# Side-chain swaps in a minibinder against a YaeF/YiiX amidase

The target is a permuted papain-like amidase of the YaeF/YiiX (C92) family from Comamonadaceae, possibly a single domain of it.

Target sequence: MRHTGSMVVAMAFMLMAIPVHAEPEAWRERVIAAVRPGAVVARRGLDNDPITQAVLLGQGGGRWSHVGIAVQLIPDGPIYIESAMPGAGTMLEKPEVFFSIEQALEGEVLLMPVDKVDAVQSAAKSLLGRPFDDQLALDDDGKKLYCTELVAIALRSAGVLKDLPMRSIPFLSQNVIAPDDLVAAASATVL

Starting binder, 65 residues: MNVDELGLSPDAQAVYDALTPEERELAERYAETGDSKYLRMASEESIGRVPEAAVNLMIMMDLQQ

Modelled complex:
């Protein structure tokens, strides 16, 4: 309700509308700036892989298609987002790449309580370099990981989550961790 | 980037040296940009080695900032 009439409040609002309009990327700048070590990050992607699309369809459509964990490689160093991607495995991206216009239509950052940050980062970094789990198998001892599995295992290892938020998806032989379920579980725990 | 000037440990240098020239270039571009597209250009056989080498480069780059 941006234009409602000739009231004084409406006129003040209209005067503020002359500044350069916030571009669609305004949310992008805000989430990039909000990233802190240990944070759980989520995005809705532009070009999702077929496995991610199958999970989103199976859960009746979803908001989030990809997740990661913010880590620092050295104390007080630059922040990277750790995630798992087809063709790349568990890997790092800068926040501005993770949330880039080429990769993200929408994003969110869930801050980690300060007393959990070190444990979450350590658990996440121990999973770097693992191949991507195209079979979505949670029972392969973490030798291959998909994005929600990576985050969920790191959070459980750090004591932030006790149970993995798994669900059954039609036509998949494995229970999976859906991105929306993971974000909901992480949000309920860290708030 | 000039990898010789980064001061990689002997183990990190060995990981980097085991890469092909093409894989080294991908690891360097990935480390400099933080853009995973350079990992997706690597072959499946090198998927673990290129990211490991790149993380070692990132660590040294971060220490020098």
């Amino acid at each position: 309700m941006r234009h409602t009439g000739s009231m004084v409040v409406a006129m003040a609002f209209m005067l503020m509308a002359i500044p350069v309009h916030a571009e669609p990327e305004a949310w992008r700048e805000r989430v990039i700036a909000a990233v802190r070590p240990g944070a759980v990050v989520a995005r809705r992607g532009l070009d999702n892989d077929p496995i991610t699309q199958a999970v989103l369809l199976g859960q009746g459509g979803g908001r989030w298609s990809h997740v990661g964990i913010a880590v620092q490689l050295i104390p007080d160093g630059p922040i990277y987002i750790e995630s798992a991607m087809p063709g790349a495995g568990t890997m790092l991206e800068k926040p501005e790449v993770f949330f880039s216009i080429e990769q993200a239509l929408e994003g969110e950052v869930l801050l980690m309580p300060v007393d959990k940050v070190d444990a979450v980062q350590s658990a996440a970094k121990s999973l770097l370099g693992r191949p991507f789990d195209d079979q979505l198998a949670l029972d392969d001892d973490g030798k291959k990981l998909y994005c929600t599995e990576l985050v969920a295992i790191a959070l459980r290892s750090a004591g932030v989550l006790k149970d993995l938020p798994m669900r059954s998806i039609p036509f998949l032989s494995q229970n999976v961790i859906a991105p929306d379920d993971l974000v909901a579980a992480a949000s309920a725990t860290v708030l | 980037m000039n990898v010789d000037e980064l001061g990689l440990s002997p183990d990190a240098q060995a990981v980097y040296d085991a890469l092909t020239p093409e894989e080294r270039e991908l690891a360097e571009r990935y480390a400099e940009t933080g853009d995973s597209k350079y990992l997706r250009m690597a072959s499946e056989e090198s998927i673990g080695r290129v990211p490991e080498a790149a993380v070692n480069l990132m660590i040294m780059m971060d220490l020098q900032q």

The target's site centres on strand residues Tyr80, Ala88 and Thr90 through Glu93, along with loop residues Leu73, Ile74, Pro78, Gly87, Lys94 and Gln103, and helical Val97. Below, residues numbered up to 65 are the binder's, and higher numbers are the target's.

All structures and binding effects here are computed predictions, and none is an experimental measurement. Each mutant is made from and compared with the incumbent, the best design so far.

## Asp35 to Glu and Arg40 to Ile

How do Asp35 to Glu and Arg40 to Ile rate as a change to binding?

Prediction: Very harmful, most likely.

In the starting binder, loop residue Asp35 rests against the target's Val97, near the similarly charged Glu93, while Arg40 in helix 3 grazes Met85 and Gln103. The mutant lengthens the acid and removes a positive charge. It cannot be placed reliably on the target, and neither swap can be blamed alone.

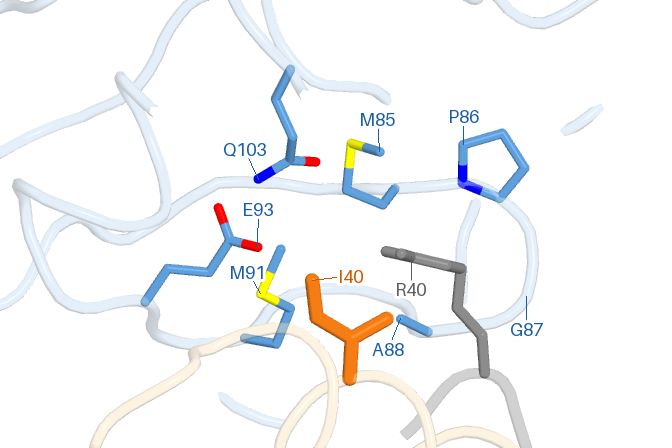
Arg40 to Ile laid onto the earlier pose near Met85, Gly87 and Gln103, with the old side chain gray, the new one orange and target residues blue. In every panel, a dashed line is a polar contact in that particular model; the text follows the consensus of the predictions, so the two can differ.

## Ser36 to Pro and Ile59 to Glu

Do Ser36 to Pro and Ile59 to Glu make this a better binder?

Prediction: No, a much worse one.

Ser36 in helix 3 lies against the target's Met91 and Glu93, hydrogen-bonding to the latter. Ile59 in helix 4 meets Leu73. No dependable binding mode emerges for the mutant. Proline may disturb the backbone, and glutamate puts charge beside a nonpolar residue, so either could be responsible.

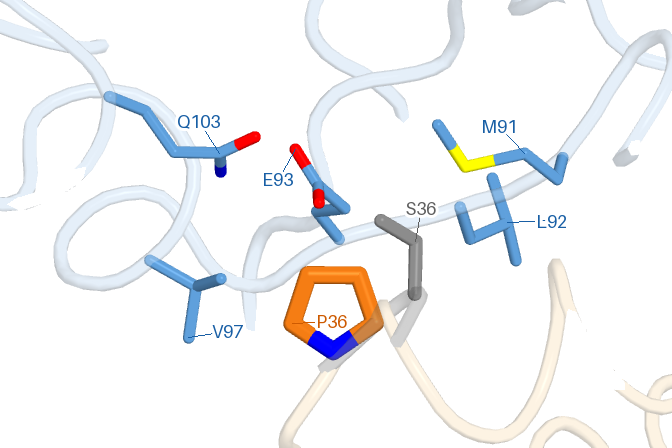
Ser36 to Pro laid onto the earlier pose, beside target Met91 and Glu93.

## Ser36 to Gly

Would Ser36 to Gly be a step backward?

Prediction: No, a large step forward.

Serine's packing against the target's Met91 and Glu93 disappears, as does the contact between binder Ile47 and Gly87. Glycine hydrogen-bonds to Glu93 through its backbone. Removing the side chain may let helix 3 settle more comfortably against the strand. This mutant becomes the incumbent.

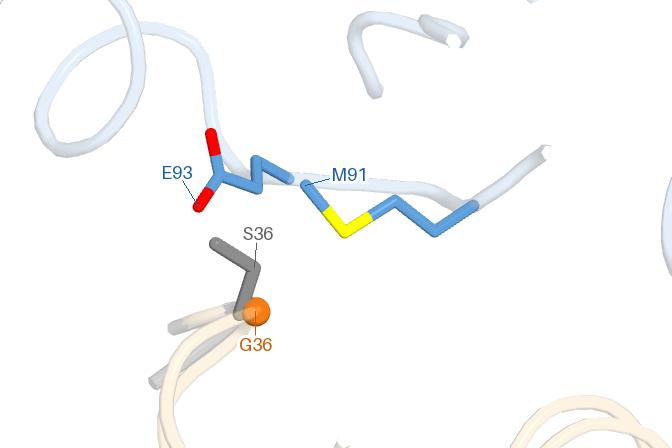
Ser36 to Gly, beside target Met91 and Glu93.

## Gly36 to Pro and Asp62 to Lys

How does binding shift, if at all, with Gly36 to Pro and Asp62 to Lys?

Prediction: It shifts sharply downward.

Asp62 in helix 4 nestles among the target's Ile74, Pro78 and Tyr80 and hydrogen-bonds to that tyrosine. Lysine is longer and oppositely charged, while proline lacks the backbone NH that Gly36 may offer Glu93. The mutant's placement is uncertain, and the two effects cannot be separated.

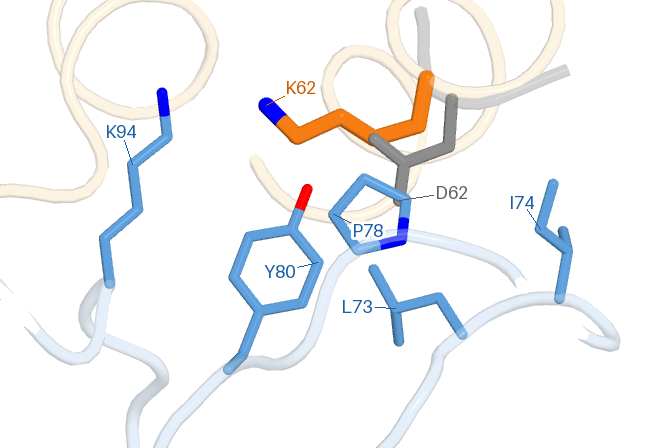
Asp62 to Lys laid onto the earlier pose, near target Ile74, Pro78 and Tyr80.

## Gln65 to Arg

How does Gln65 to Arg rate as a change to binding?

Prediction: Harmful, most likely.

The binder's terminal glutamine only brushes the target's Pro78. Arginine makes fuller contact there, but binder Val55 loses the contact it has with Leu73 in the incumbent. The gain at the tip seems not to repay the loss of nonpolar packing.

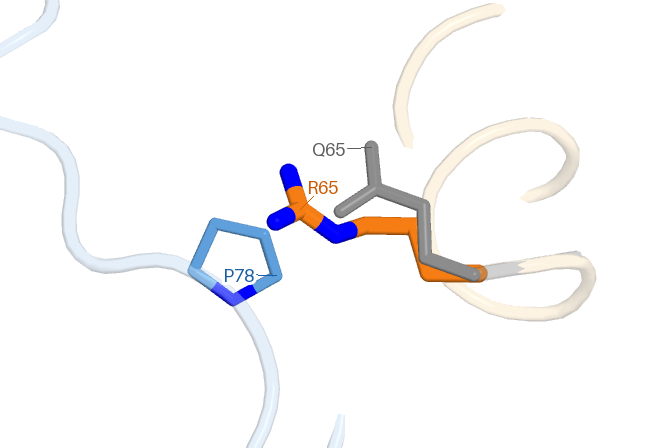
Gln65 to Arg, beside target Pro78.

## Arg40 to Ser

Does Arg40 to Ser make this a better binder?

Prediction: No, a far worse one.

In the incumbent, Arg40 leans on the target's Gly87. Serine only skims Pro86, Gly87 and Ala88, although binder Ile47 regains its Gly87 contact. Arginine's reach, its charge or both probably matter here.

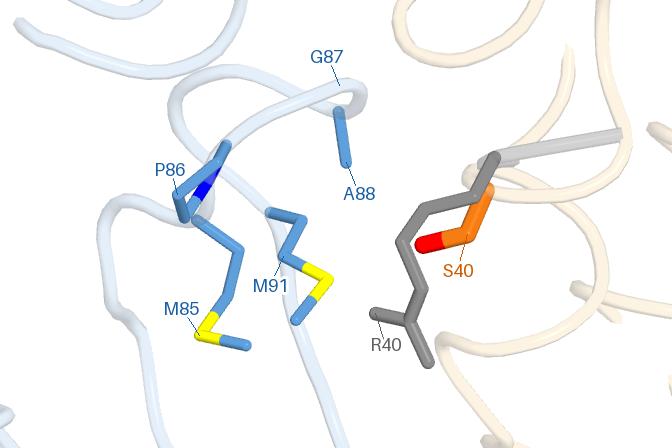
Arg40 to Ser, near target Pro86, Gly87 and Ala88.

## Ile59 to Thr

Would Ile59 to Thr set this binder back?

Prediction: Yes, binding is expected to worsen greatly.

Ile59 presses against the target's Leu73, and with threonine no convincing complex forms. Both side chains branch near the backbone, but threonine is smaller and polar, which suggests that Leu73 needs a substantial nonpolar partner.

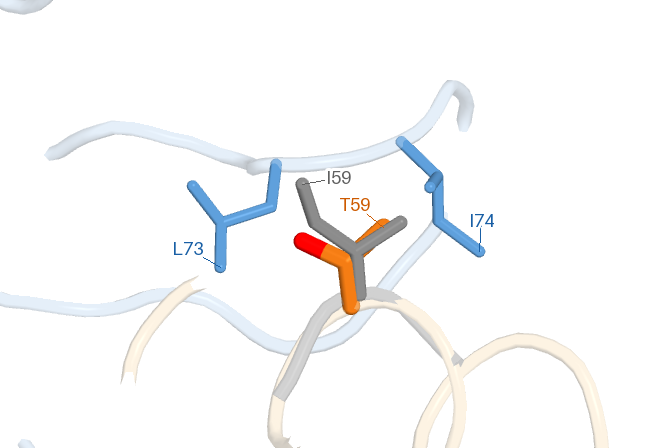
Ile59 to Thr laid onto the earlier pose, near target Leu73 and Ile74.

## Asp62 to Glu

Which way, if any, does binding move with Asp62 to Glu?

Prediction: It moves steeply downward.

Glutamate keeps the charge and adds just one methylene, yet the mutant has no reliable placement. Aspartate's fit against the target's Ile74 and Pro78, and its hydrogen bond to Tyr80, apparently depend on length.

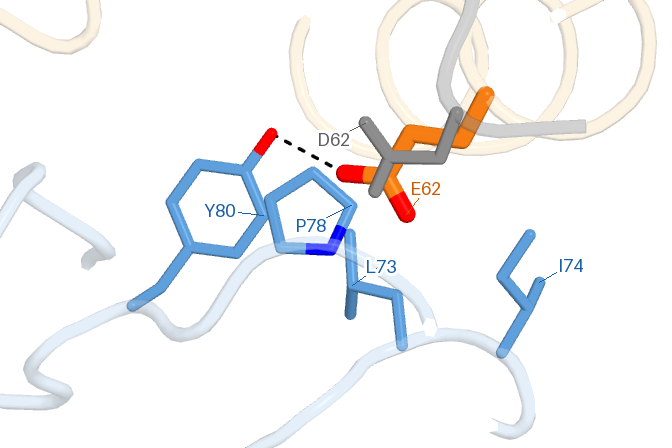
Asp62 to Glu, near target Ile74, Pro78 and Tyr80.

## Ile47 to Ser and Asp62 to Trp

How should Ile47 to Ser with Asp62 to Trp be rated?

Prediction: Strongly harmful, most likely.

Ile47 in helix 4 only grazes the target's Gly87 in the incumbent, whereas Asp62 is closely engaged with Ile74, Pro78 and Tyr80. Bulky tryptophan is a natural suspect, but the mutant's binding mode is unresolved and serine may contribute too.

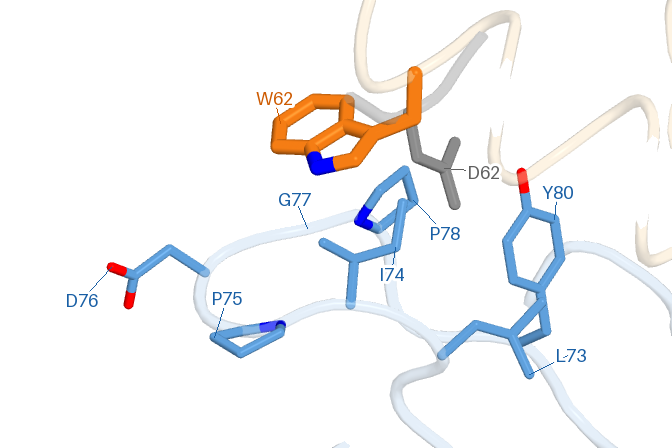
Asp62 to Trp, near Tyr80 and the target stretch from Leu73 to Pro78.

## Asp62 to Leu

Does Asp62 to Leu improve this binder?

Prediction: No, it makes it much worse.

Leucine touches the target's Tyr80 and Leu92 but gives up the hydrogen bond and the Ile74 and Pro78 contacts. The binder shifts: Arg40 reaches Met85, Ser43 hydrogen-bonds to the Gly87 backbone, and Ile59 meets Leu92. Meanwhile, Tyr30 loses its packing against Leu92, and Val55 and Met58 leave Leu73. Aspartate's polar link may help hold the whole interface in register.

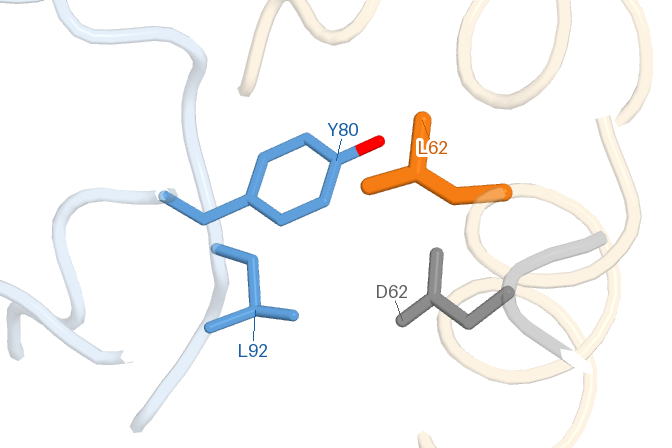
Asp62 to Leu near target Tyr80 and Leu92, with the old binder laid onto the new pose.

## Tyr30 to Leu and Asp35 to Ala

Would Tyr30 to Leu with Asp35 to Ala be a step backward?

Prediction: Yes, modelled binding worsens greatly.

Tyr30 in helix 2 lies against the target's Leu92 and hydrogen-bonds to its backbone, a bond leucine's side chain cannot make. Alanine removes the like charge near Glu93 but offers Val97 less surface. The mutant finds no trustworthy fit, and each swap's share is unknown.

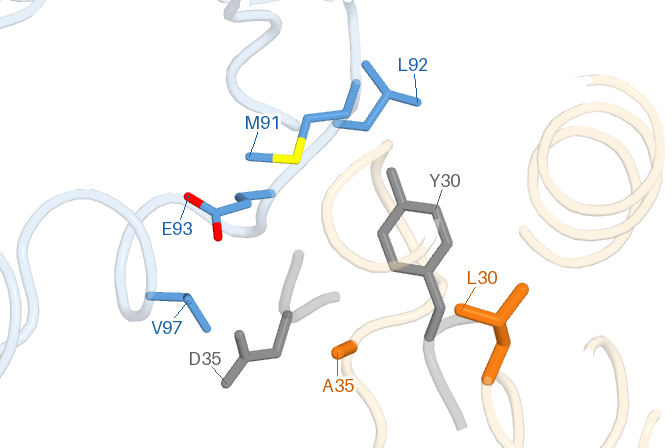
Tyr30 to Leu and Asp35 to Ala laid onto the earlier pose, near target Leu92, Glu93 and Val97.

## Leu39 to Asp

How does binding shift, if at all, with Leu39 to Asp?

Prediction: It shifts far downward.

Leu39 in helix 3 covers the target's Ala88 and Met91. With aspartate, the binder has no clear resting place, plausibly because a charged group must shed water to sit on this nonpolar patch.

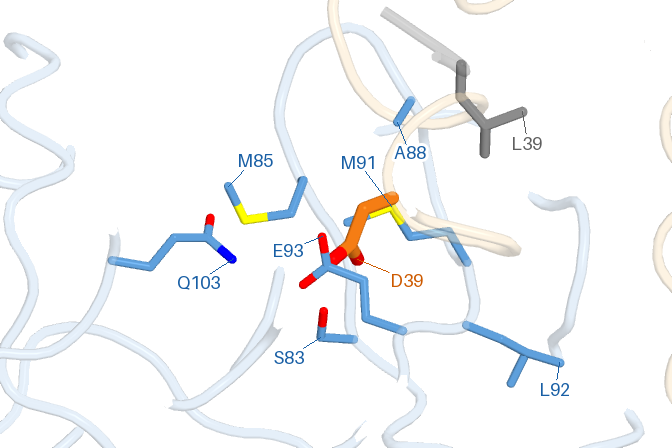
Leu39 to Asp laid onto the earlier pose, near target Ala88 and Met91.

## Arg40 to Tyr

How does Arg40 to Tyr rate as a change to binding?

Prediction: Very harmful, most likely.

A rigid, neutral ring replaces the flexible, positive chain lying against the target's Gly87, and the mutant cannot be positioned with confidence. Together with the serine result, this suggests that bulk alone cannot substitute for arginine.

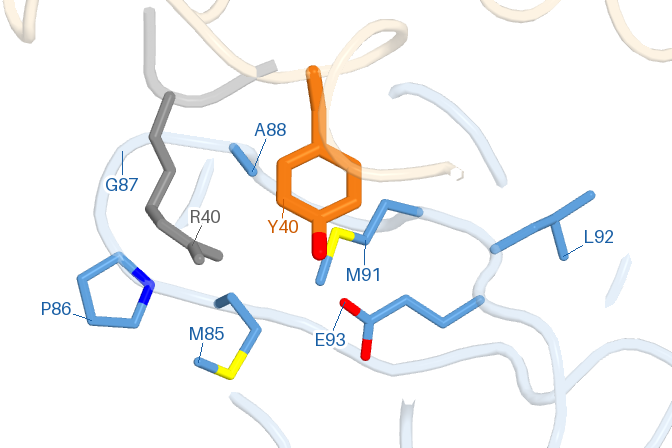
Arg40 to Tyr laid onto the earlier pose, near target Met85, Gly87 and Glu93.

## Val15 to Lys and Pro51 to Asn

Do Val15 to Lys and Pro51 to Asn make this a better binder?

Prediction: Yes, a much better one.

Pro51 in helix 4 has no lasting target contact, whereas asparagine hydrogen-bonds to the backbone of the target's Thr90. Position 15 in helix 1 makes no consistent contact before or after. The new bond is a plausible explanation, but neither swap is tested alone, and lysine could act indirectly. Both join Gly36 in the new incumbent.

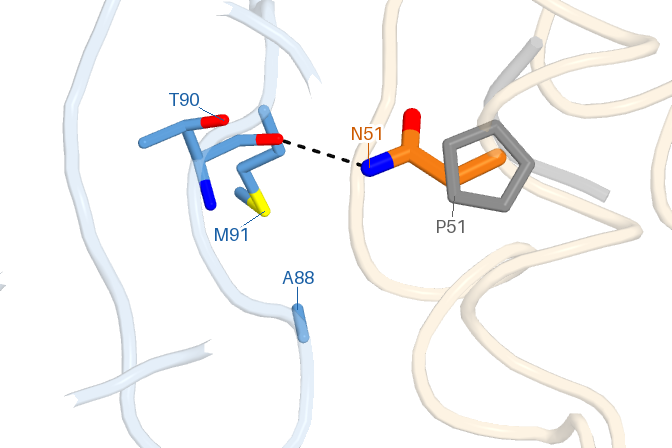
Pro51 to Asn, near target Ala88, Thr90 and Met91.

## Leu39 to Phe and Val55 to Thr

Would Leu39 to Phe with Val55 to Thr set this binder back?

Prediction: Yes, computed binding worsens sharply.

Phenylalanine keeps leucine's contacts with the target's Ala88 and Met91. In helix 4, threonine brushes Leu73 and Leu92, just as valine does in this incumbent. The contacts do not explain the drop.

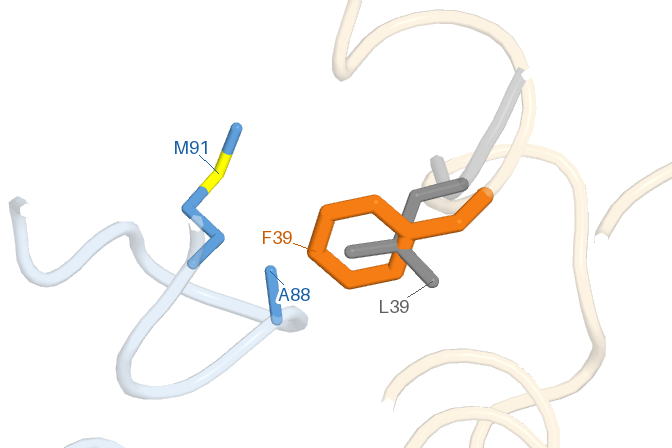
Leu39 to Phe, beside target Ala88 and Met91.

## What this target wants from a binder

The best design carries Val15 to Lys, Ser36 to Gly and Pro51 to Asn. It is predicted to bind far better than the start, with a confidently modelled interface.

Final sequence: MNVDELGLSPDAQAKYDALTPEERELAERYAETGDGKYLRMASEESIGRVNEAAVNLMIMMDLQQ

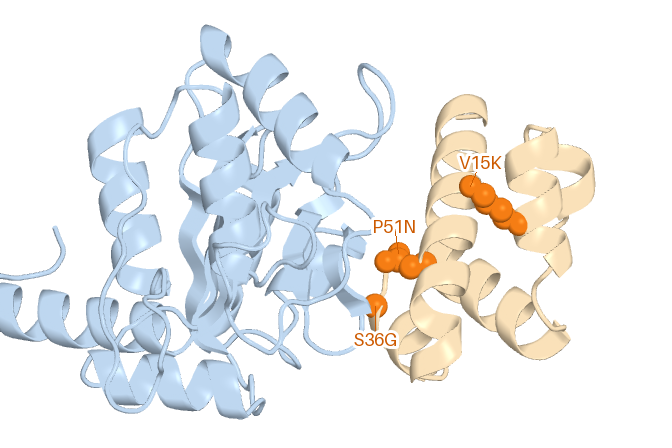
The final complex, with the target pale blue, the binder pale orange and side chains that differ from the start as orange spheres.

Along the target's Thr90 to Lys94 stretch, the predictions favor a binder that hydrogen-bonds to the backbone: Asn51 to Thr90, Tyr30 to Leu92 and Gly34 to Lys94. Asn51's benefit is seen only together with Lys15. They also favor tiny glycine at 36 and long, positive arginine at 40. In the final design both engage Glu93, through a backbone hydrogen bond and a salt bridge respectively.

On the target's nonpolar patches, they favor nonpolar partners: Leu39 on Ala88 and Met91, and Ile59 on Leu73, with Ile47, Met58 and Leu63 adding further packing. At 62 they favor short aspartate, bonded to Tyr80.

The predictions argue against charge at 39, a smaller polar residue at 59, serine or tyrosine at 40, a longer or nonpolar residue at 62, and arginine at 65. Proline at 36 and phenylalanine at 39 are also suspect, though they appear only in paired swaps.